The starting design is a 77-residue minibinder aimed at DsbA from Pseudomonas, a protein that helps form disulfide bonds. Every structure and change in binding described here comes from computer prediction, not from experiment.

Target sequence: MTIRKMWQCIAITFALQLLVVGYLAYERPSVSARASVERPTSDAVLFFWYGCGHCREVERIFRAESAEQKITALLKDGEHFLKIPAPLNPTWEMHARLYYALDHLKVSSDTHWYVMNLIQDKRLHNTSRLSGSLGEIAGYVNAHNPGVMTTGDKLAADMHNPKTDAEIRAAKQLVQAVGLRGVPAMLVNKQSLIELGNGVGYHEMLPAVLKLLSSSKEAPTSHSLTAATRP

Starting design: MSEKFEDALADVAFPGSSPSSLILKLKDGPVEIGDSAVPPEFKDKIAATFKKHFGDDIVSLKLIFQGKEIDLLPLVK

Predicted complex (target, then binder):
């Protein structure tokens, strides 16, 4: 590699770093002002808390009914099924920090399910008990996620690093923008919030989500004009 | 937050769908606030658990749920 090509690589690296910094600073003050561009992506977001008993029951049903596969089959390229831990108070925030620390390790969905069950079965809802169990969680992660090696101390550190802080801030902004008051809840197409209650029980949540996703996958402008003569 | 209060919170952690808080005052202690998701329908269980942990030392016990304060002291007497 010539010295000129080495300087070109260094300059490209600096330019990429400046773009990231500029993106973060720009996003804070003027996100709403830049939202005029049409957003083609439609997502499905499940809000949860590891300590939420209703969330555990919804997750159990979703896993039994292959919800991830069914939802993903209705998503377009660039659309995602996301699970977002809702930081609605300081205790829920600490559980959300654990979620993001595990997410950074790219652990399986089965690992997140294990963690939810462990927290609820052993009553690890408060911060002190959760912190005391990070070693056990790390052991499960290492045993069930090939190529992953962590410790309780590494999990604790990752729960409080700048990347996790940014993800928590983003999650707080989203739950505030949605007006989220509780979990489990699903946001579909960035506009339709499906919550438990008012005729939506544990078994009705997935069908409701799939119905909304199926409608957005069709060409609704053409189909809506044709269907406008039907009730 | 004291270790004793944290243990009592863990024993009443019957998580509902929405956040809640418990406010405890003991005779010789500071006011303590603990976060949870225990809804008001479990108020008798909360009271029984806190009475087991703290007995007659409880001066005040309150549940905050969806911006509303619910006095649990009558249930621990």
């Amino acid at each position: 590699m010539t010295i000129r090509k080495m300087w070109q690589c260094i300059a490209i690296t600096f330019a990429l770093q400046l773009l990231v910094v500029g993106y973060l600073a720009y996003e804070r003050p003027s996100v709403s002002a830049r939202a005029s561009v049409e957003r083609p992506t439609s997502d499905a977001v499940l809000f949860f808390w590891y300590g939420c008993g209703h969330c555990r029951e919804v997750e159990r049903i979703f896993r039994a009914e292959s919800a991830e596969q069914k939802i993903t089959a209705l998503l377009k390229d660039g659309e995602h099924f996301l699970k977002i831990p809702a930081p609605l108070n300081p205790t829920w925030e600490m559980h959300a920090r654990l979620y993001y620390a595990l997410d950074h390790l790219k652990v399986s969905s089965d690992t997140h399910w294990y963690v939810m069950n462990l927290i609820q079965d052993k009553r690890l809802h408060n911060t002190s008990r959760l912190s005391g169990s990070l070693g056990e969680i790390a052991g499960y992660v290492n045993a069930h996620n090939p190529g992953v090696m962590t410790t309780g101390d590494k999990l604790a550190a990752d729960m409080h690093n700048p990347k996790t802080d940014a993800e928590i801030r983003a999650a707080k902004q989203l739950v505030q923008a949605v007006g989220l008051r509780g979990v489990p809840a699903m946001l579909v197409n960035k506009q339709s919030l499906i919550e438990l209650g008012n005729g939506v029980g544990y078994h009705e949540m997935l069908p409701a989500v799939l119905k909304l996703l199926s409608s957005s996958k069709e060409a609704p402008t053409s189909h809506s004009l044709t269907a406008a003569t039907r009730p | 937050m004291s270790e004793k209060f944290e243990d009592a919170l863990a024993d009443v952690a019957f998580p509902g769908s929405s956040p809640s808080s418990l406010i405890l005052k003991l005779k010789d202690g500071p006011v303590e606030i603990g976060d949870s998701a225990v809804p008001p329908e479990f108020k008798d269980k909360i009271a029984a658990t806190f009475k087991k942990h703290f007995g007659d030392d409880i001066v005040s016990l309150k549940l905050i749920f969806q911006g509303k304060e619910i006095d649990l002291l009558p249930l621990v007497k």

The binder's first helix lies along the target's Arg123, His125, Asn126 and Arg129. In the loop that follows, Ser17 pairs its backbone with the target's Val183, and Pro19 rests against Leu88, Asn89 and Trp92. The binder's Asp35 to Ala37 meet the target's Trp49, Asn89, Pro90 and Trp92. Each round edits the parent sequence, the best binder up to that point.

## Round 1: Phe14 and Ser20

Do Phe14 to Lys and Ser20 to Lys improve predicted binding? No, it declines, and the variant has no reliable placement on the target. In the parent, Phe14 leans on the target's Arg123, while Ser20 only grazes Asn89. Lysine near arginine may be repelled, but either edit could be responsible.

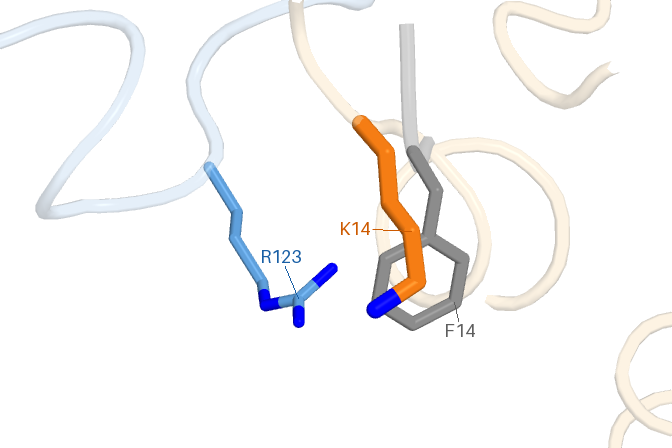
Phe14 to Lys beside the target's Arg123, overlaid on the parent's pose, with the old side chain gray, the new one orange and target residues blue. Here and below, any dashes link polar atoms that lie close in one sampled model; the text goes by what most predictions agree on, which may be fewer bonds.

## Round 2: Ala10 and Phe14

Should Ala10 to Asp with Phe14 to Thr count as a downgrade? Yes, a predicted downgrade, with no dependable pose. These helix residues originally pack against the target's Arg129 and Arg123, respectively. Aspartate and threonine both favor helices less than the residues they replace, which might outweigh any attraction between aspartate and arginine.

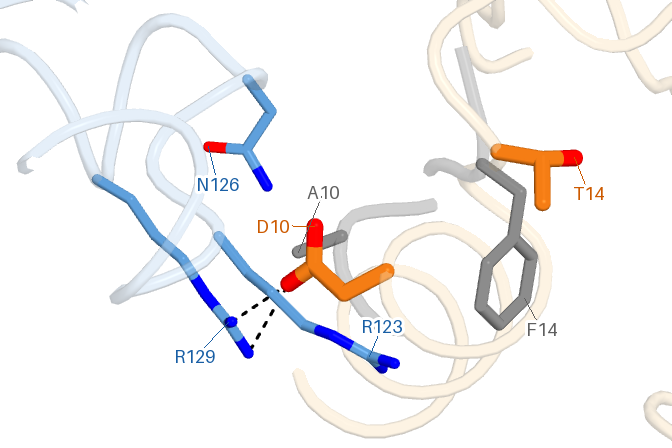
Ala10 to Asp and Phe14 to Thr, with the target's Arg123, Asn126 and Arg129.

## Round 3: Asp11

Suppose Asp11 to Ala is introduced: what happens to binding? It is predicted to weaken, and the binder's position becomes uncertain. Asp11, in the first helix, only brushes the target's Arg123 and Arg129. Charges attract at a distance, however, so this lone edit suggests that an acid is useful here even without close contact.

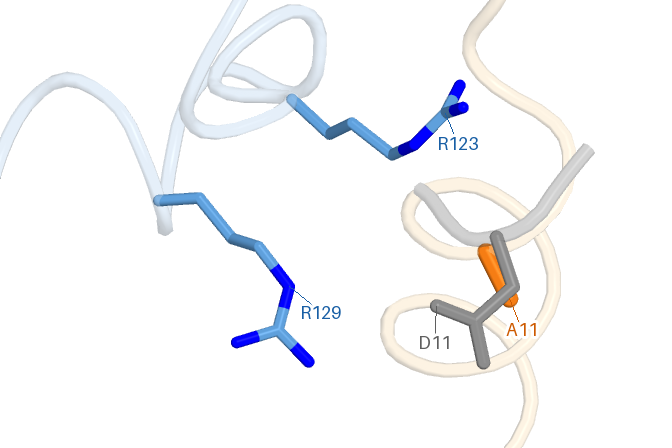
Asp11 to Ala, with the target's Arg123 and Arg129.

## Round 4: Glu6

Would Glu6 to Asp disrupt binding? No, modelled binding looks undisturbed. Glu6 makes a backbone hydrogen bond with the target's Asn126, whereas the shorter aspartate bonds to His125 and Asn126 and forms a salt bridge with Arg129. Meanwhile the binder's Ala10 moves from Arg129 to Arg123, and Ala13 leaves His125. Gains and losses seem to cancel, and the starting design remains the parent.

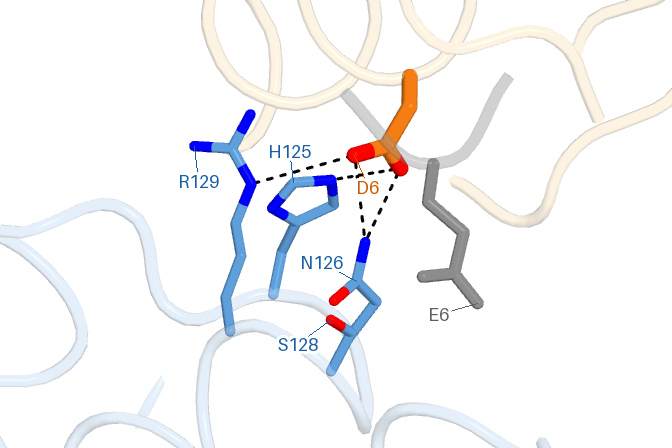
Glu6 to Asp, with the target's His125, Asn126, Ser128 and Arg129.

## Round 5: Asp35 and Ser36

Could Asp35 to Glu and Ser36 to Ala boost affinity? No, they are expected to reduce it, and no convincing pose emerges. In the parent's second strand, Asp35 packs against the target's Asn89 and Pro90, and Ser36 makes a backbone hydrogen bond with Asn89. A longer acid may fit poorly, or alanine may unsettle the strand.

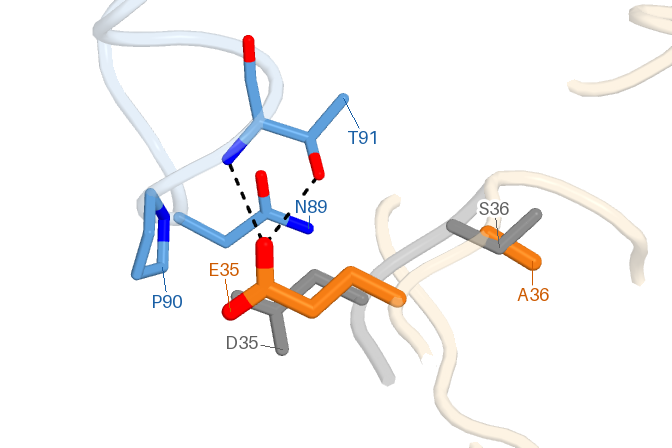
Asp35 to Glu and Ser36 to Ala, with the target's Asn89, Pro90 and Thr91.

## Round 6: Phe14 and Ser18

Might Phe14 to Met with Ser18 to Tyr bind more poorly? No, the prediction is better binding, and both edits enter the parent sequence. Position 14 trades packing on the target's Arg123 for a backbone pairing with Gly53. Ser18 had hydrogen-bonded to the backbone of the target's Arg181, and tyrosine instead lies against Arg181 and Gly182.

The ring plausibly covers more surface, though credit cannot be split between the edits. The gain comes despite the binder's Glu6 losing its backbone bond with Asn126 and Ala10 leaving Arg129.

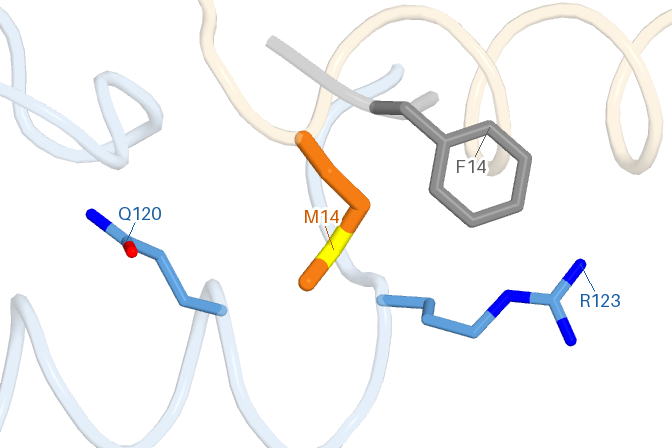
Phe14 to Met, with the target's Gln120 and Arg123.

## Round 7: Glu3, Glu6, Gly16 and Ser20

Is predicted binding improved by Glu3 to Arg, Glu6 to Lys, Gly16 to Ala and Ser20 to Thr? No, it falls sharply, leaving no trustworthy pose. In the parent, Glu6 hydrogen-bonds to the target's Asn126 and the Gly16 backbone to Trp49, while Glu3 and Ser20 contribute little contact. Two charge reversals near an arginine-rich surface are likely culprits, but alanine could also strain the loop.

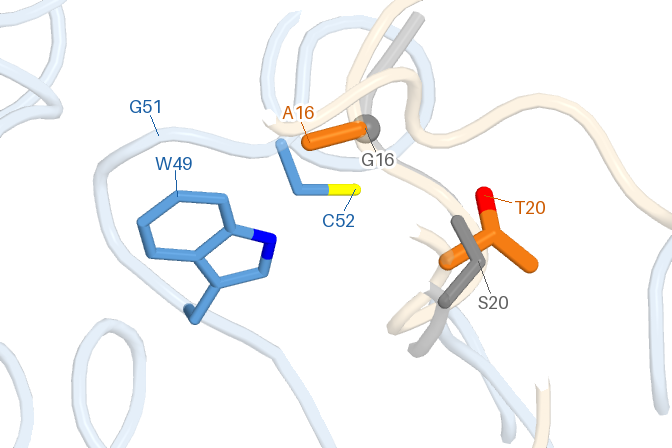
Gly16 to Ala and Ser20 to Thr, with the target's Trp49, Gly51 and Cys52.

## Round 8: Met14 and Pro15

Is Met14 to Asn with Pro15 to Gln a step down? No, it is modelled as a sideways move, so the parent stands. Position 14 loses its backbone pairing with the target's Gly53, while position 15 goes from skimming Gly53 and His54 to a backbone hydrogen bond with His54. The binder's Glu3 and Asp7 gain contacts with Arg129 and Arg123, but Gly16 and Ser36 lose backbone bonds, apparently an even exchange.

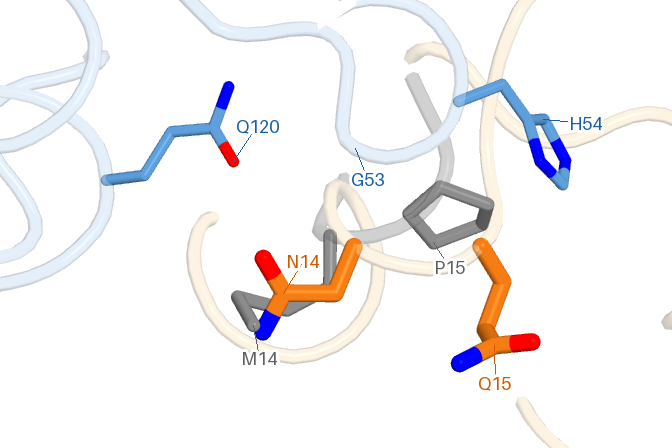
Met14 to Asn and Pro15 to Gln, with the target's Gly53, His54 and Gln120.

## Round 9: Met14, Ala37, Pro39 and Thr49

What happens if the binder takes Met14 to Asn, Ala37 to Ser, Pro39 to Gly and Thr49 to Val? Predicted binding improves, and all four are carried forward. Ser37 preserves alanine's packing against the target's Trp49 and Trp92 and adds a hydrogen bond to Trp92. Asn14 gives up the Gly53 pairing and touches the target only lightly, and binder positions 39 and 49 make no lasting contact before or after. The new hydrogen bond is an appealing explanation, but it is not isolated here.

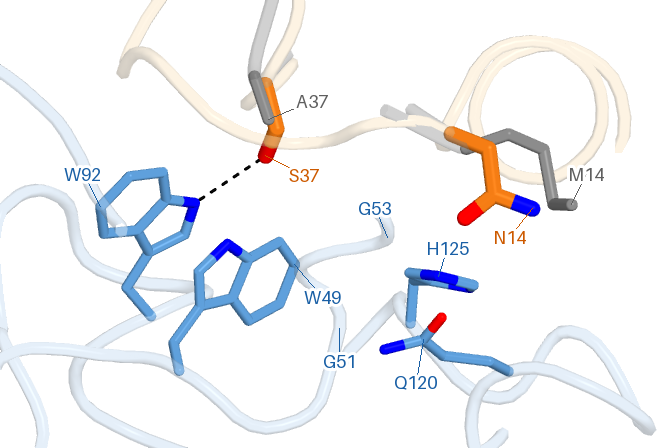
Met14 to Asn and Ala37 to Ser, with the target's Trp49, Gly51, Gly53, Trp92, Gln120 and His125.

## Round 10: Ser37 and Gln66

Would Ser37 to Ala with Gln66 to Asn disturb binding? Yes, the prediction worsens. Alanine still packs on both target tryptophans but has no hydroxyl to bond with Trp92. Loop position 66 barely reaches the target's Arg181 in either form, so the missing hydroxyl is the likelier cause.

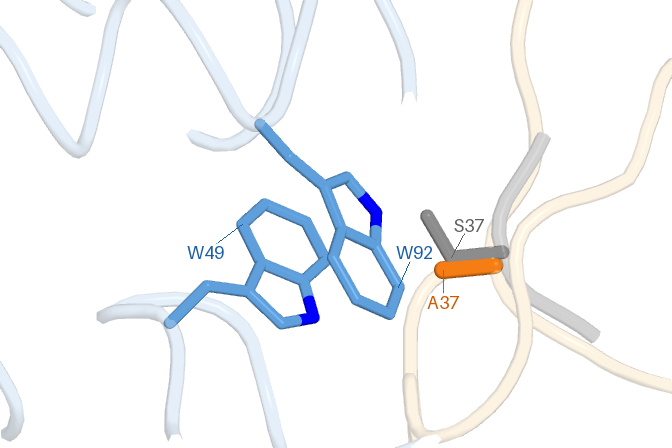
Ser37 to Ala, with the target's Trp49 and Trp92.

## Round 11: His53 and Val76

Could the binder's His53 to Phe and Val76 to Ile raise affinity? Yes, a gain is predicted, and both are kept. Neither position, in the second helix and the tail respectively, touches the target steadily before or after. Yet the binder's Glu3 gains a backbone bond with the target's Arg129, and Asp7 and Ala10 now pack on Arg123. Greasier side chains may firm up the fold and help position the first helix.

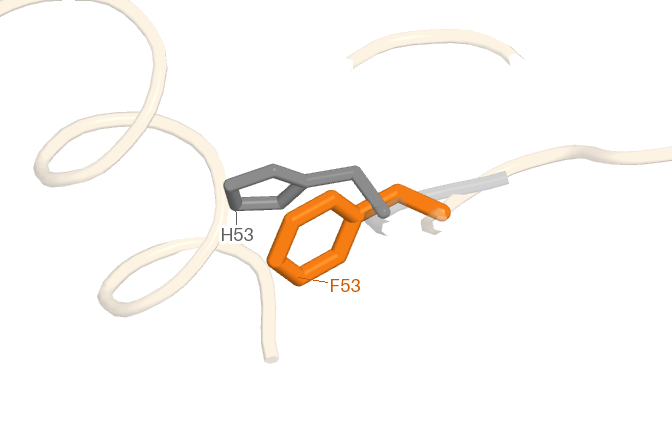
His53 to Phe, with no target residue near enough to draw.

## Round 12: Pro15 and Pro19

Should we expect poorer binding from Pro15 to Ile and Pro19 to Tyr? Yes, a much poorer result is predicted, with no credible pose. In the parent, Pro15 pairs its backbone with the target's Gly53 and His54, and Pro19 nestles against Leu88, Asn89 and Trp92. Since position 15 accepted glutamine in round 8, proline may not be essential there. Crowding by Tyr19 is plausible, though isoleucine could also be at fault.

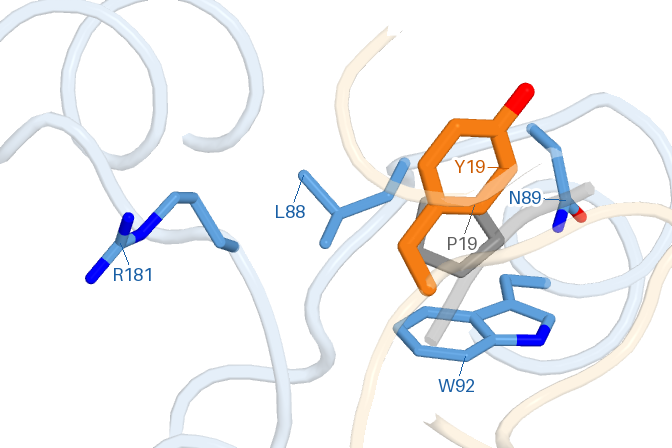
Pro19 to Tyr, with the target's Leu88, Asn89, Trp92 and Arg181.

## Round 13: Ser21

Does Ser21 to Thr improve on the parent's modelled binding? Yes, and the edit is retained. Neither residue holds a contact with the target, so contacts do not explain the gain. Threonine favors strands and may steady the first strand just beyond the binding loop.

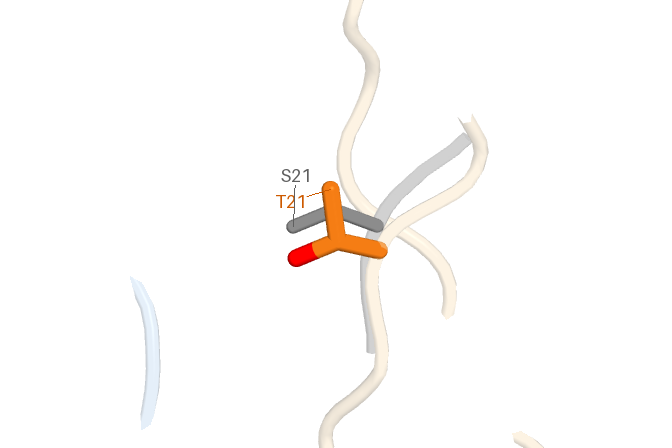
Ser21 to Thr, with no target residue close enough to show.

## Round 14: Gly16 and Ser17

Are Gly16 to Ala and Ser17 to Gly a downgrade? Yes, a large predicted one. The backbone bonds to the target's Trp49 and Val183 survive, but serine's side-chain bond to Val183 disappears and the binder shifts. Its Asp7, Ala10 and Asp11 stop packing on Arg123, while Ala13 and Asn14 bond to that arginine and Pro15 meets Trp49. Moving the flexible glycine along the loop may reshape it and displace the helix.

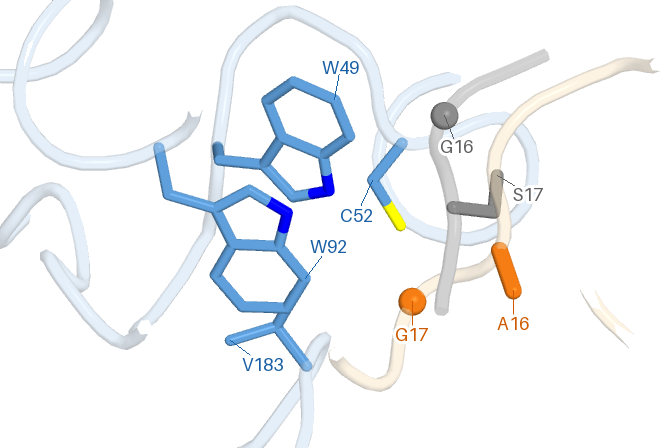
Gly16 to Ala and Ser17 to Gly, with the parent overlaid on the new pose beside the target's Trp49, Cys52, Trp92 and Val183.

## Round 15: Ser17

Suppose we make Ser17 to Gln: how does binding respond? It is expected to improve, and this becomes the parent sequence. Glutamine keeps the backbone pairing with the target's Val183. In place of serine's side-chain bond there, it packs on His54 and hydrogen-bonds to the backbone of Leu196. The longer polar side chain appears to reach partners that serine cannot.

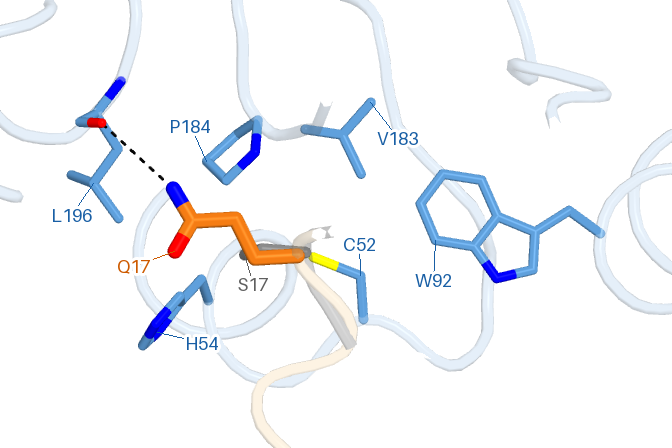
Ser17 to Gln, with the target's Cys52, His54, Trp92, Val183, Pro184 and Leu196.

## Round 16: Gln17 and Ser37

Would Gln17 to Ser with Ser37 to Ala disrupt binding? Yes, severely, according to the prediction. Position 17 loses the target's His54 and Leu196, and position 37 loses Trp92 altogether. The binder's first helix also sheds contacts with Arg123 and Arg129. The drop exceeds the gain from glutamine alone, suggesting that Ser37 matters too.

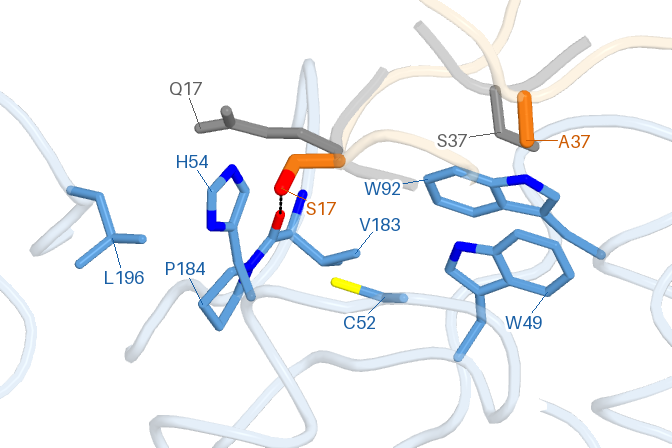
Gln17 to Ser and Ser37 to Ala, with the target's Trp49, Cys52, His54, Trp92, Val183, Pro184 and Leu196.

## What the target favors

The best design comes from round 15, with a confidently modelled interface and far better predicted binding than the start.

Final sequence: MSEKFEDALADVANPGQYPSTLILKLKDGPVEIGDSSVGPEFKDKIAAVFKKFFGDDIVSLKLIFQGKEIDLLPLIK

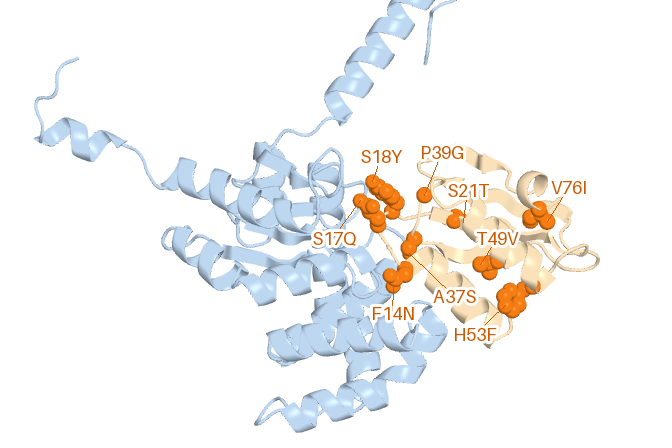
The final complex, with the target pale blue, the binder pale orange and side chains that differ from the start as orange spheres.

The predictions favor an acidic first helix, with the binder's Asp7 and Asp11 forming salt bridges to the target's Arg129 and Arg123, and either acid at position 6. They favor a loop whose backbone bonds to the target's Trp49, Gly53, His54 and Val183. Within that loop, the best design has flexible Gly16, long polar Gln17 reaching Leu196, aromatic Tyr18 against Arg181, and compact Pro19 against Trp92. Short polar side chains at binder positions 35 to 37 complete the interface, notably Ser37 with its hydroxyl at Trp92. Away from the target, Thr21 and the Phe53 and Ile76 pair also help.

The predictions argue against removing the charge of Asp11. With less certainty, since these edits came in groups, they also discourage positive charge on the first helix, alanine at 16 or 37, a bulky ring at 19, and altering Asp35 and Ser36 together.